# Designing a minibinder for a Rosistilla response regulatory domain

The target is a response regulatory domain-containing protein from Rosistilla.

Target sequence: MMPHALLLSTDLFFASRIKSAATEAGYEMSMGKSVEKVTLKDDLRVVIVDLATTGSTVEAISEHIHQQTPTAKLIAFGPHVQTGRLDAAREAGFDLVLTRGQLDRGLSQLFPEL

Starting binder: MTREERIRVIRRKIRILREHIAITRELIRRIDAGESSYPKGEEAKIRRELQAFLDVLLMFKEIELKELEEVLNQ

Co-folded model of the target and the binder:
Amino acid sequence: MMPHALLLSTDLFFASRIKSAATEAGYEMSMGKSVEKVTLKDDLRVVIVDLATTGSTVEAISEHIHQQTPTAKLIAFGPHVQTGRLDAAREAGFDLVLTRGQLDRGLSQLFPEL
Amino acid sequence: MTREERIRVIRRKIRILREHIAITRELIRRIDAGESSYPKGEEAKIRRELQAFLDVLLMFKEIELKELEEVLNQ
């Protein structure tokens, strides 16, 4: 049984880099635009949210994930200039909130150790 | 946006995704066949990156196809 990651993004560049890092960490990965429309896979360990392109609010994502799979790590990332979005994710209870630069420099840290 | 405009936008996205998928698959095929122009010492790394990109393209195409089906059934 492989652990699973969910990416909520429509940015192919970041999605490709995150997918490559997931593979290196031993994770399967699913993608979606909105948390309401995705099927949450068994053994979901991390949800990664692209604040710039997601179709859901951070509050809706947090509520949905905590209700359905409360042990999954919630990570958000976005442009450093979008401080309001970054702050909203922190206030919604995301475990980690990164700028795009921080994400790019720390791709391996997204995936909980098995 | 009207229903017809939504359908047109989604179909254009799928067409573009199919084109990128075809190009990416051809690049991988060339590496596997020993026909690539990439430096020999970099081929394994580039192939892994191309596979990740192909995987993402296929996942996103599936998302767009599902969205198209939903709009067509409205």
């Amino acid at each position: 049984m492989m652990p699973h990651a969910l990416l909520l993004s429509t940015d192919l560049f970041f999605a490709s880099r995150i997918k490559s890092a997931a593979t290196e960490a031993g994770y399967e990965m699913s993608m979606g635009k909105s948390v309401e429309k995705v099927t949450l896979k068994d053994d979901l360990r991390v949800v990664i949210v692209d604040l710039a392109t997601t179709g859901s609010t951070v509050e809706a994502i947090s509520e949905h994930i905590h209700q359905q799979t409360p042990t999954a790590k919630l990570i958000a990332f976005g442009p450093h200039v979008q401080t309001g979005r970054l702050d909203a994710a922190r206030e919604a209870g995301f475990d980690l909130v990164l700028t795009r630069g921080q994400l790019d420099r720390g791709l391996s840290q997204l995936f909980p150790e098995l | 946006m009207t229903r017809e405009e939504r359908i047109r936008v989604i179909r254009r996205k799928i067409r573009i995704l199919r084109e990128h998928i075809a190009i990416t698959r051809e690049l991988i095929r060339r590496i596997d066949a020993g026909e690539s122009s990439y430096p020999k010492g970099e081929e394994a790394k580039i192939r892994r990156e191309l596979q990740a990109f192909l995987d993402v393209l296929l996942m996103f195409k599936e998302i767009e196809l599902k969205e198209l089906e939903e709009v067509l059934n409205q």

All structures and binding effects described here are predicted by computation, not measured in a laboratory.

## The surface around target Leu12 and Ser16

What does E49A+F60Y do to the starting binder, our first reference? Binder Glu49 grazes target Ser16, while Phe60 rests against target Thr10, Leu12 and Met31.

The predicted effect is positive, and this design becomes the reference. Ala49 still grazes Ser16, while Tyr60 keeps Thr10 and Leu12 but trades Met31 for target Lys33. Binder Phe53 now packs against Ser16 and forms a backbone hydrogen bond with it. That closer fit may help, though neither change can be credited alone.

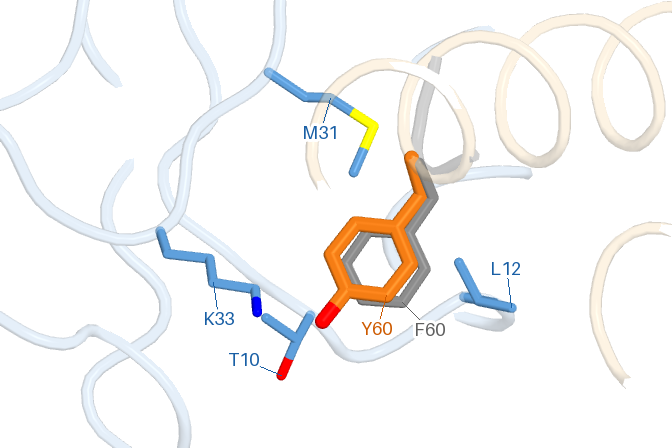
F60Y beside target Thr10, Leu12, Met31 and Lys33, with the old side chain gray, the new one orange and target residues blue. In every panel, a dashed line is a polar contact in that particular model; the text counts only contacts that most of the models share.

Binder Phe53 now lies against target Ser16, and Lys66 brushes target Lys37. How does F53E+K66R fare?

Its predicted effect is strongly negative. Glu53 hardly reaches Ser16, Arg66 remains marginal, and binder Met59 loses target Met29, although Tyr60 gains target Met31. Exchanging a packed ring for a charged group that prefers water is the likelier cause.

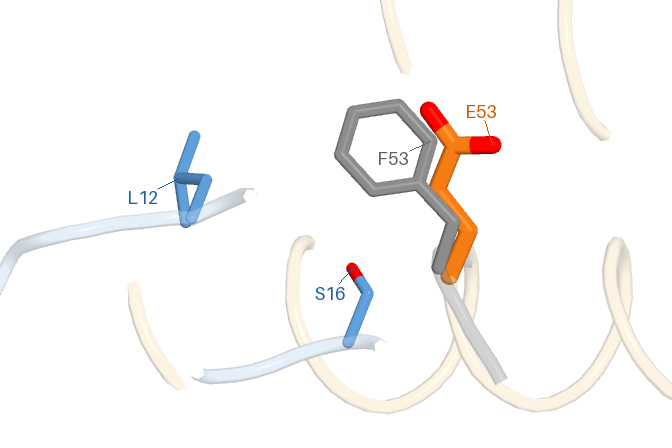
F53E beside target Leu12 and Ser16.

What follows from A52N+F53Y+L57K+Y60F? Binder Ala52 sits against target Lys19 and Ser20, Phe53 meets Ser16, Leu57 skims Leu12, and Tyr60 touches Thr10, Leu12 and Lys33.

The predicted effect is strongly negative. Asn52 keeps only Ser20, Tyr53 lacks the backbone hydrogen bond, and Lys57 packs against Leu12. Phe60 contacts target Thr10, Asp11, Leu12 and Met31, while binder Asp55 swaps packing with Lys19 for a salt bridge. Added polarity at 52, 53 and 57 may suit this surface poorly.

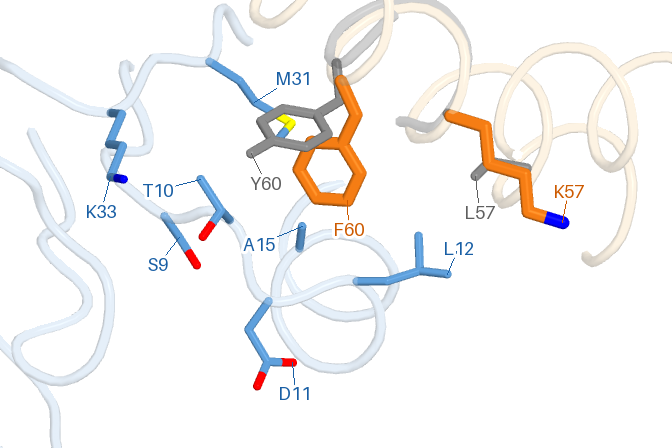
Y60F+L57K among target Ser9, Thr10, Asp11, Leu12, Ala15, Met31 and Lys33.

## Target Lys33 and the neighboring strand

Binder Lys13 lies near the like charge of target Lys33, Leu57 grazes target Leu12, and Val71 has no lasting contact. What does K13Q+L57A+V71A do?

The predicted effect is neutral, so the reference stays. None of the new residues holds a target contact. Binder Phe53 gains Leu12 but loses its hydrogen bond to target Ser16. Any relief from charge repulsion appears small or offset.

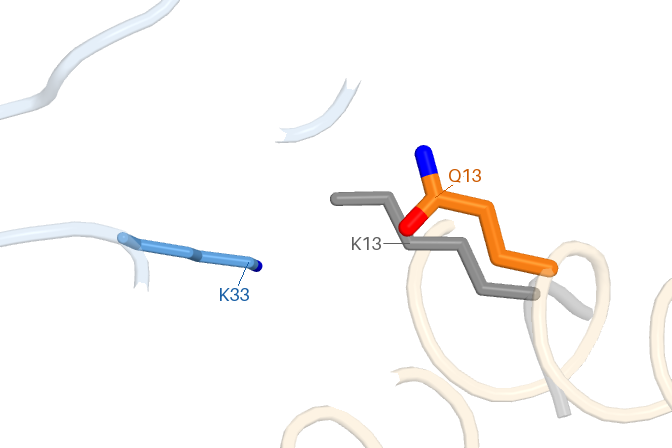
K13Q near target Lys33.

What happens with D55N+E67I, given that binder Asp55 leans on target Lys19 and Glu67 both packs and forms a salt bridge with target Lys33?

A strongly negative effect is predicted, and the binder can no longer be placed with confidence. Both changes remove a negative charge beside a target lysine, so lost electrostatic attraction is a plausible explanation.

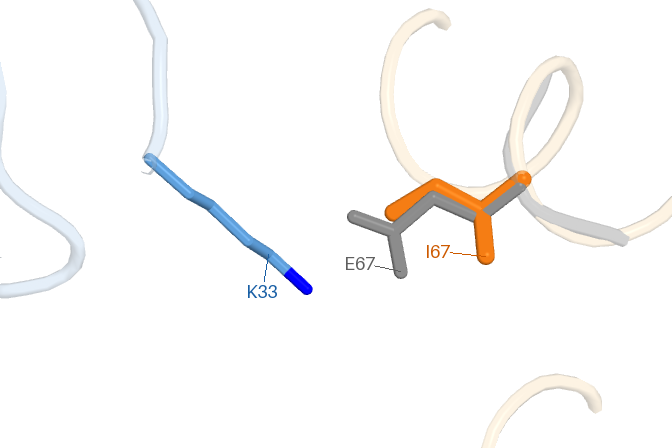
E67I near target Lys33, with the variant laid onto the reference pose.

Binder Met59 lies across target Met29 and Met31, Leu57 skims target Leu12, and Leu50 and Asn73 have no regular target partners. How does L50N+L57A+M59L+N73A compare?

Here the predicted effect is strongly negative. Leu59 retains only Met31, Ala57 still skims Leu12, and Asn50 and Ala73 stay unengaged. Binder Val56 gains target Ser16, but Phe53 loses its hydrogen bond and Glu67 its packing against target Lys33. Branched leucine may follow the strand less well than flexible methionine, and asparagine may weaken the helix.

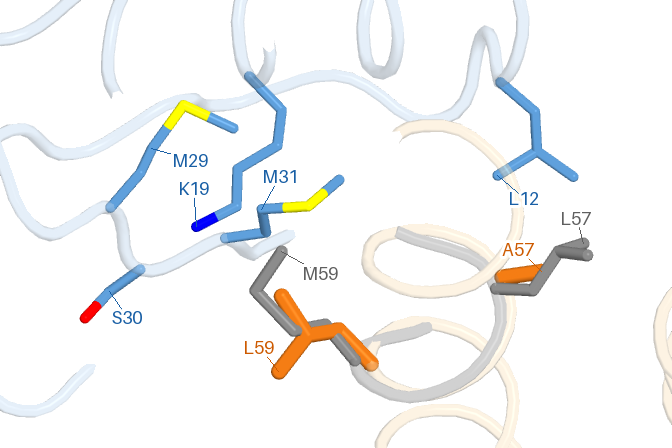
M59L+L57A with target Leu12, Lys19, Met29, Ser30 and Met31.

What comes of L17V+E67D+N73A? Binder Leu17 brushes target Leu12, Glu67 packs and pairs with target Lys33, and Asn73 makes no stable contact.

The predicted effect is positive, and all three changes enter the reference. Asp67 keeps the salt bridge without the packing, while Val17 and Ala73 hold no contacts. Binder Ile63 gains target Gly32, and Lys13 is no longer close to Lys33. Tyr60 also leaves Lys33, and Phe53 loses its hydrogen bond, which therefore seems dispensable. The shorter acid may hold Lys33 in a better position, though its contribution is not isolated.

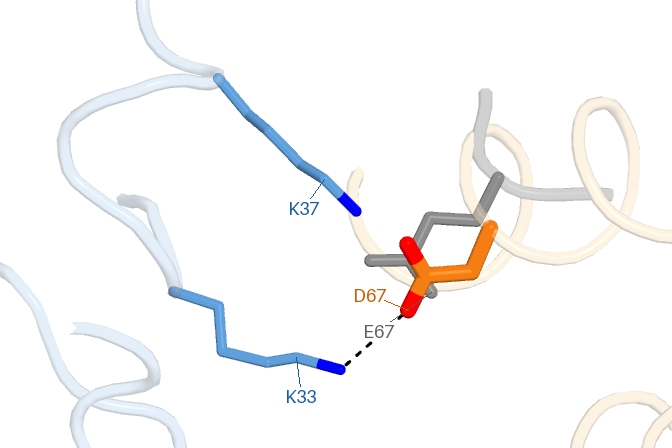
E67D beside target Lys33 and Lys37.

Binder Gly41 has no consistent target contact, and Glu64 only just reaches target Lys33. What does G41K+E64L do?

Its predicted effect is neutral, and the reference is retained. Neither new side chain engages the target, suggesting that both positions are peripheral.

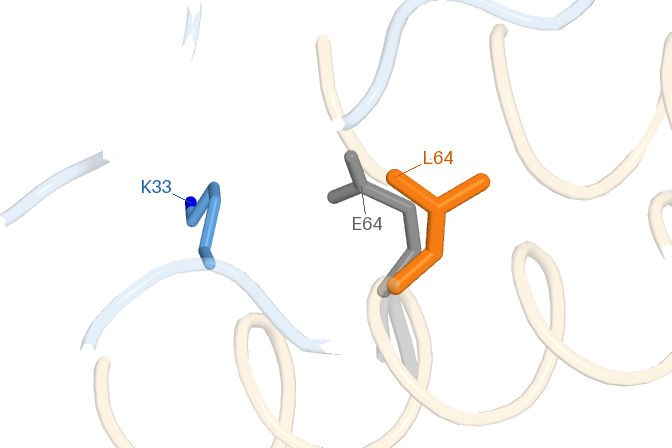
E64L near target Lys33.

## Between the target's helix and Met31

How does A52D+V56A+M59G+I63M fare? Binder Ala52 touches target Lys19 and Ser20, and Val56 nestles among target Leu12, Ala15, Lys19 and Met31. Binder Met59 covers target Met29 through Met31, while Ile63 covers Met31 through Lys33.

The predicted effect is strongly negative, with no reliable binding arrangement. Alanine and glycine probably remove much of the central hydrophobic packing, and glycine can also loosen a helix. The other two changes may contribute.

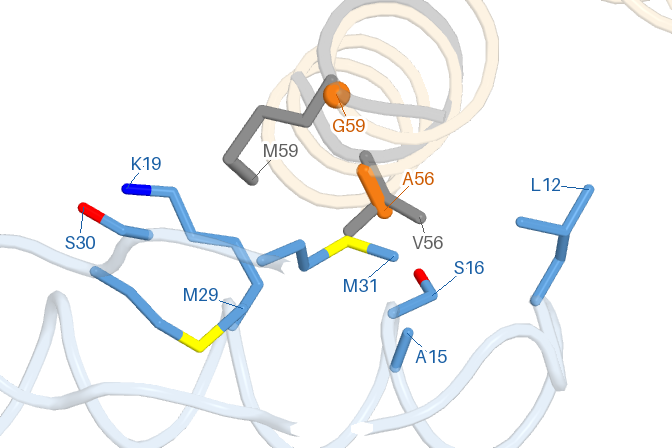
V56A+M59G laid onto the reference pose, with target Leu12, Ala15, Ser16, Lys19 and Met29 through Met31.

Binder Ala52 and Ile63 hold those same contacts, while Ala49 and Lys66 graze target Ser16 and Lys37, respectively. What about A49R+A52V+I63A+K66V?

Again, the predicted effect is strongly negative. Val52 adds Ser16, Arg49 finds no partner, and Val66 stays marginal. Ala63 keeps only target Lys33, and binder Val56 loses target Met31 as Tyr60 gains it. Lys33 pairs with binder Glu64 but is also near binder Lys13 again. Poorer packing around Met31 may outweigh the gains.

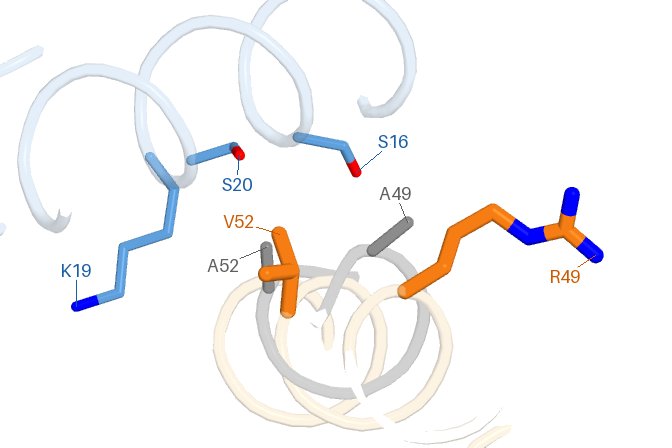
A52V+A49R beside target Ser16, Lys19 and Ser20.

What results from V56I+E64W+D67E? Binder Val56 sits among target Leu12, Ala15, Lys19 and Met31, while Glu64 brushes target Lys33 and Asp67 pairs with it.

The effect is predicted to be strongly negative, leaving the binder's placement uncertain. Isoleucine may overfill the valine's site, or tryptophan may crowd the edge. Glu67 worked in earlier references, so it seems unlikely to explain this alone.

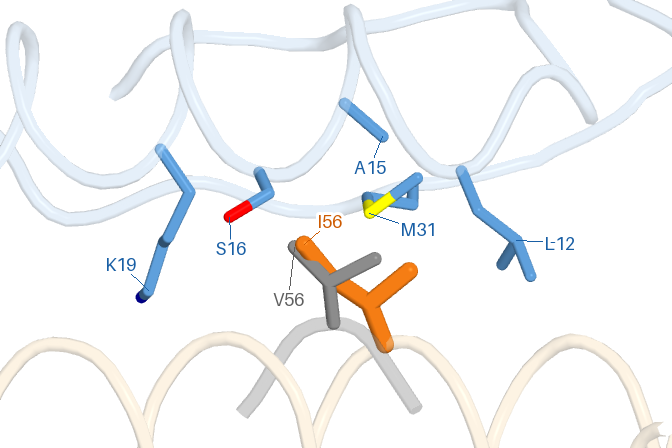
V56I among target Leu12, Ala15, Ser16, Lys19 and Met31.

Binder Met59 spans target Met29 through Met31, with Glu64 grazing target Lys33 and Asp67 bridging to it. How does M59A+E64D+D67Y compare?

Its predicted effect is strongly negative, and no dependable complex emerges. Shortening the methionine and removing the charge at 67 probably weakens two neighboring attachments at once.

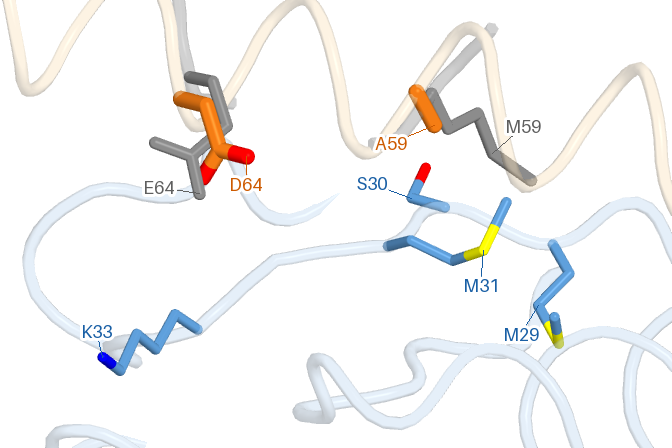
M59A+E64D with target Met29, Ser30, Met31 and Lys33.

## Target Thr10, Leu12 and the flanking lysines

What does I23T+L57A+Y60L+E64L do? Binder Tyr60 rests on target Thr10 and Leu12, Leu57 and Glu64 skim target Leu12 and Lys33, respectively, and Ile23 has no lasting contact.

The predicted effect is positive, making this design the reference. Leu60 keeps both partners, Ala57 still skims Leu12, and Thr23 and Leu64 are unengaged. Binder Phe53 gains Leu12, while Met59 loses target Met29. A compact aliphatic residue may fit better at 60. L57A and E64L each appeared in neutral designs, which is consistent with this reading but does not prove it.

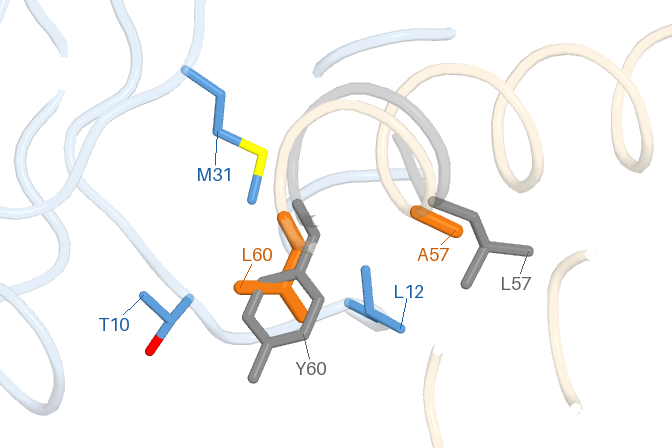
Y60L+L57A beside target Thr10, Leu12 and Met31.

Binder Ala52 meets target Lys19 and Ser20, Ile63 meets Met31 and Gly32, and Asp67 pairs with Lys33. What follows from A52L+I63Y+D67K?

A strongly negative effect is predicted, without a trustworthy pose. Lys67 would face a like charge, and the larger residues at 52 and 63 may push the helix away from the target.

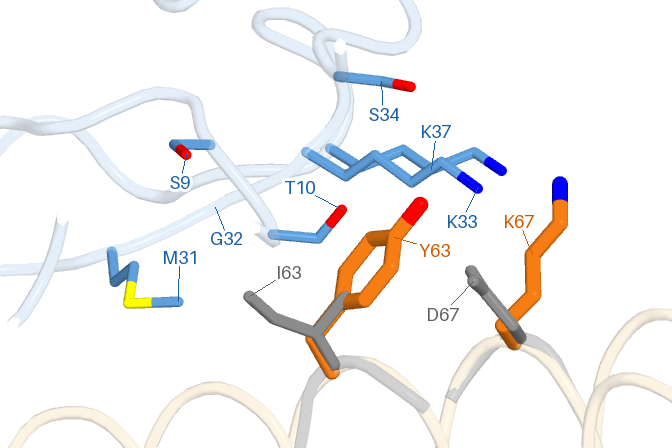
I63Y+D67K laid onto the reference pose, with target Thr10, Met31, Gly32, Lys33 and Lys37 among the residues drawn.

How does V17L+L60Q+D67E fare? Binder Val17 now grazes target Leu12, Leu60 lies against target Thr10 and Leu12, and Asp67 bridges to target Lys33.

The predicted effect is negative. Leu17 and Gln60 keep their predecessors' contacts, but Glu67 only brushes Lys33. The missing salt bridge and a polar amide against hydrophobic Leu12 are both plausible costs. Keeping a charge does not guarantee keeping its interaction.

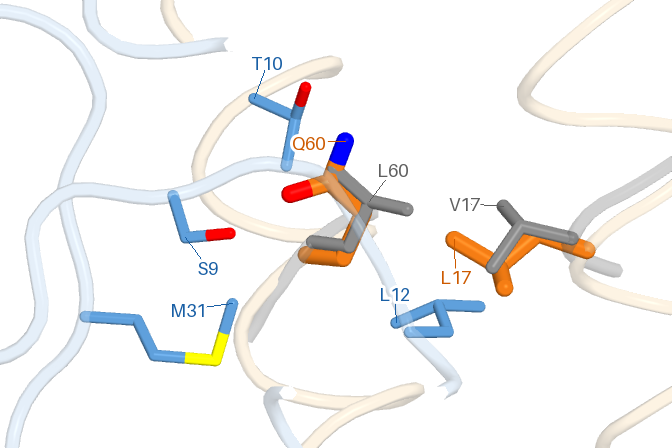
L60Q+V17L with target Ser9, Thr10, Leu12 and Met31.

Binder Glu70 packs and forms a salt bridge with target Lys37, which Lys66 skims. Leu60 touches target Thr10 and Leu12, and Asp67 pairs with target Lys33. What comes of L60F+K66M+D67W+E70P?

This design's predicted effect is strongly negative. Phe60 keeps both partners and Trp67 lies against Lys33, but Met66 and Pro70 make no steady contact. Losing both salt bridges probably matters, and proline may also distort the helix.

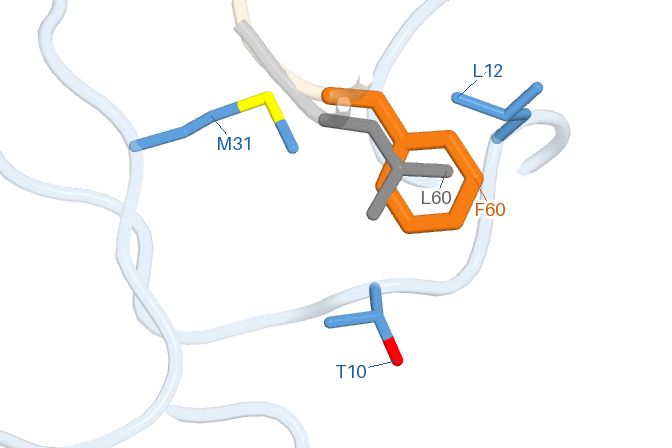
L60F beside target Thr10, Leu12 and Met31.

What happens with A52L+F53Y+D55P+D67Y? Binder Ala52 contacts target Lys19 and Ser20, Phe53 contacts Leu12 and Ser16, Asp55 leans on Lys19, and Asp67 pairs with Lys33.

The predicted effect is strongly negative, and the binder's position is unresolved. Proline in the middle of the contacting helix, crowding at 52 and the lost charge at 67 could each contribute.

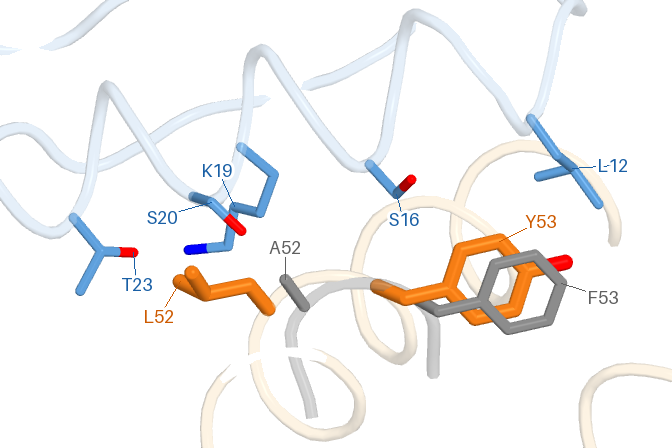
A52L+F53Y laid onto the reference pose, with target Leu12, Ser16, Lys19, Ser20 and Thr23.

## The whole interface

The best design carries L17V+I23T+E49A+L57A+F60L+E64L+E67D+N73A. Relative to the start, the predicted effect is strongly positive, and the interface is modelled with confidence.

Final binder: MTREERIRVIRRKIRIVREHIATTRELIRRIDAGESSYPKGEEAKIRRALQAFLDVALMLKEILLKDLEEVLAQ

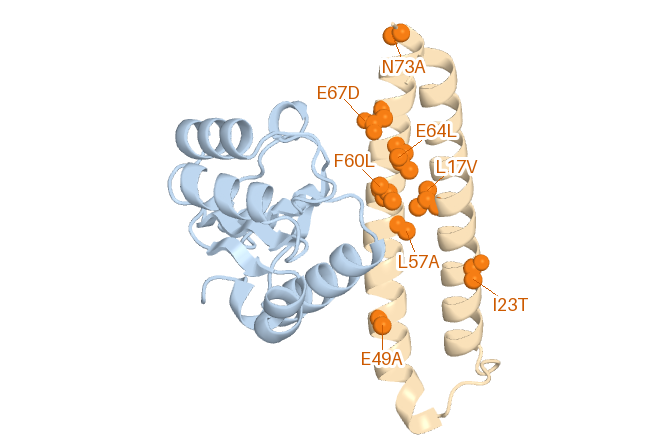
The final complex, with the target pale blue, the binder pale orange and side chains that differ from the start as orange spheres.

The predictions favor a hydrophobic stripe along the binder's second helix. Phe53 meets target Leu12 and Ser16, Val56 fits between the target's helix and Met31, and Leu60 covers target Thr10 and Leu12. Flexible Met59 and branched Ile63 share target Met31, while small Ala52 sits against target Lys19 and Ser20.

Around this stripe, they favor acids facing the target's lysines: Asp55 beside Lys19, Asp67 paired with Lys33, and Glu70 paired with Lys37. They disfavor designs that enlarge 52, resize 56, shorten 59, replace Ile63, put a charge at 53, remove those acids, or bring proline or glycine into the contacting stretch. Because the changes came in groups, each preference remains an inference.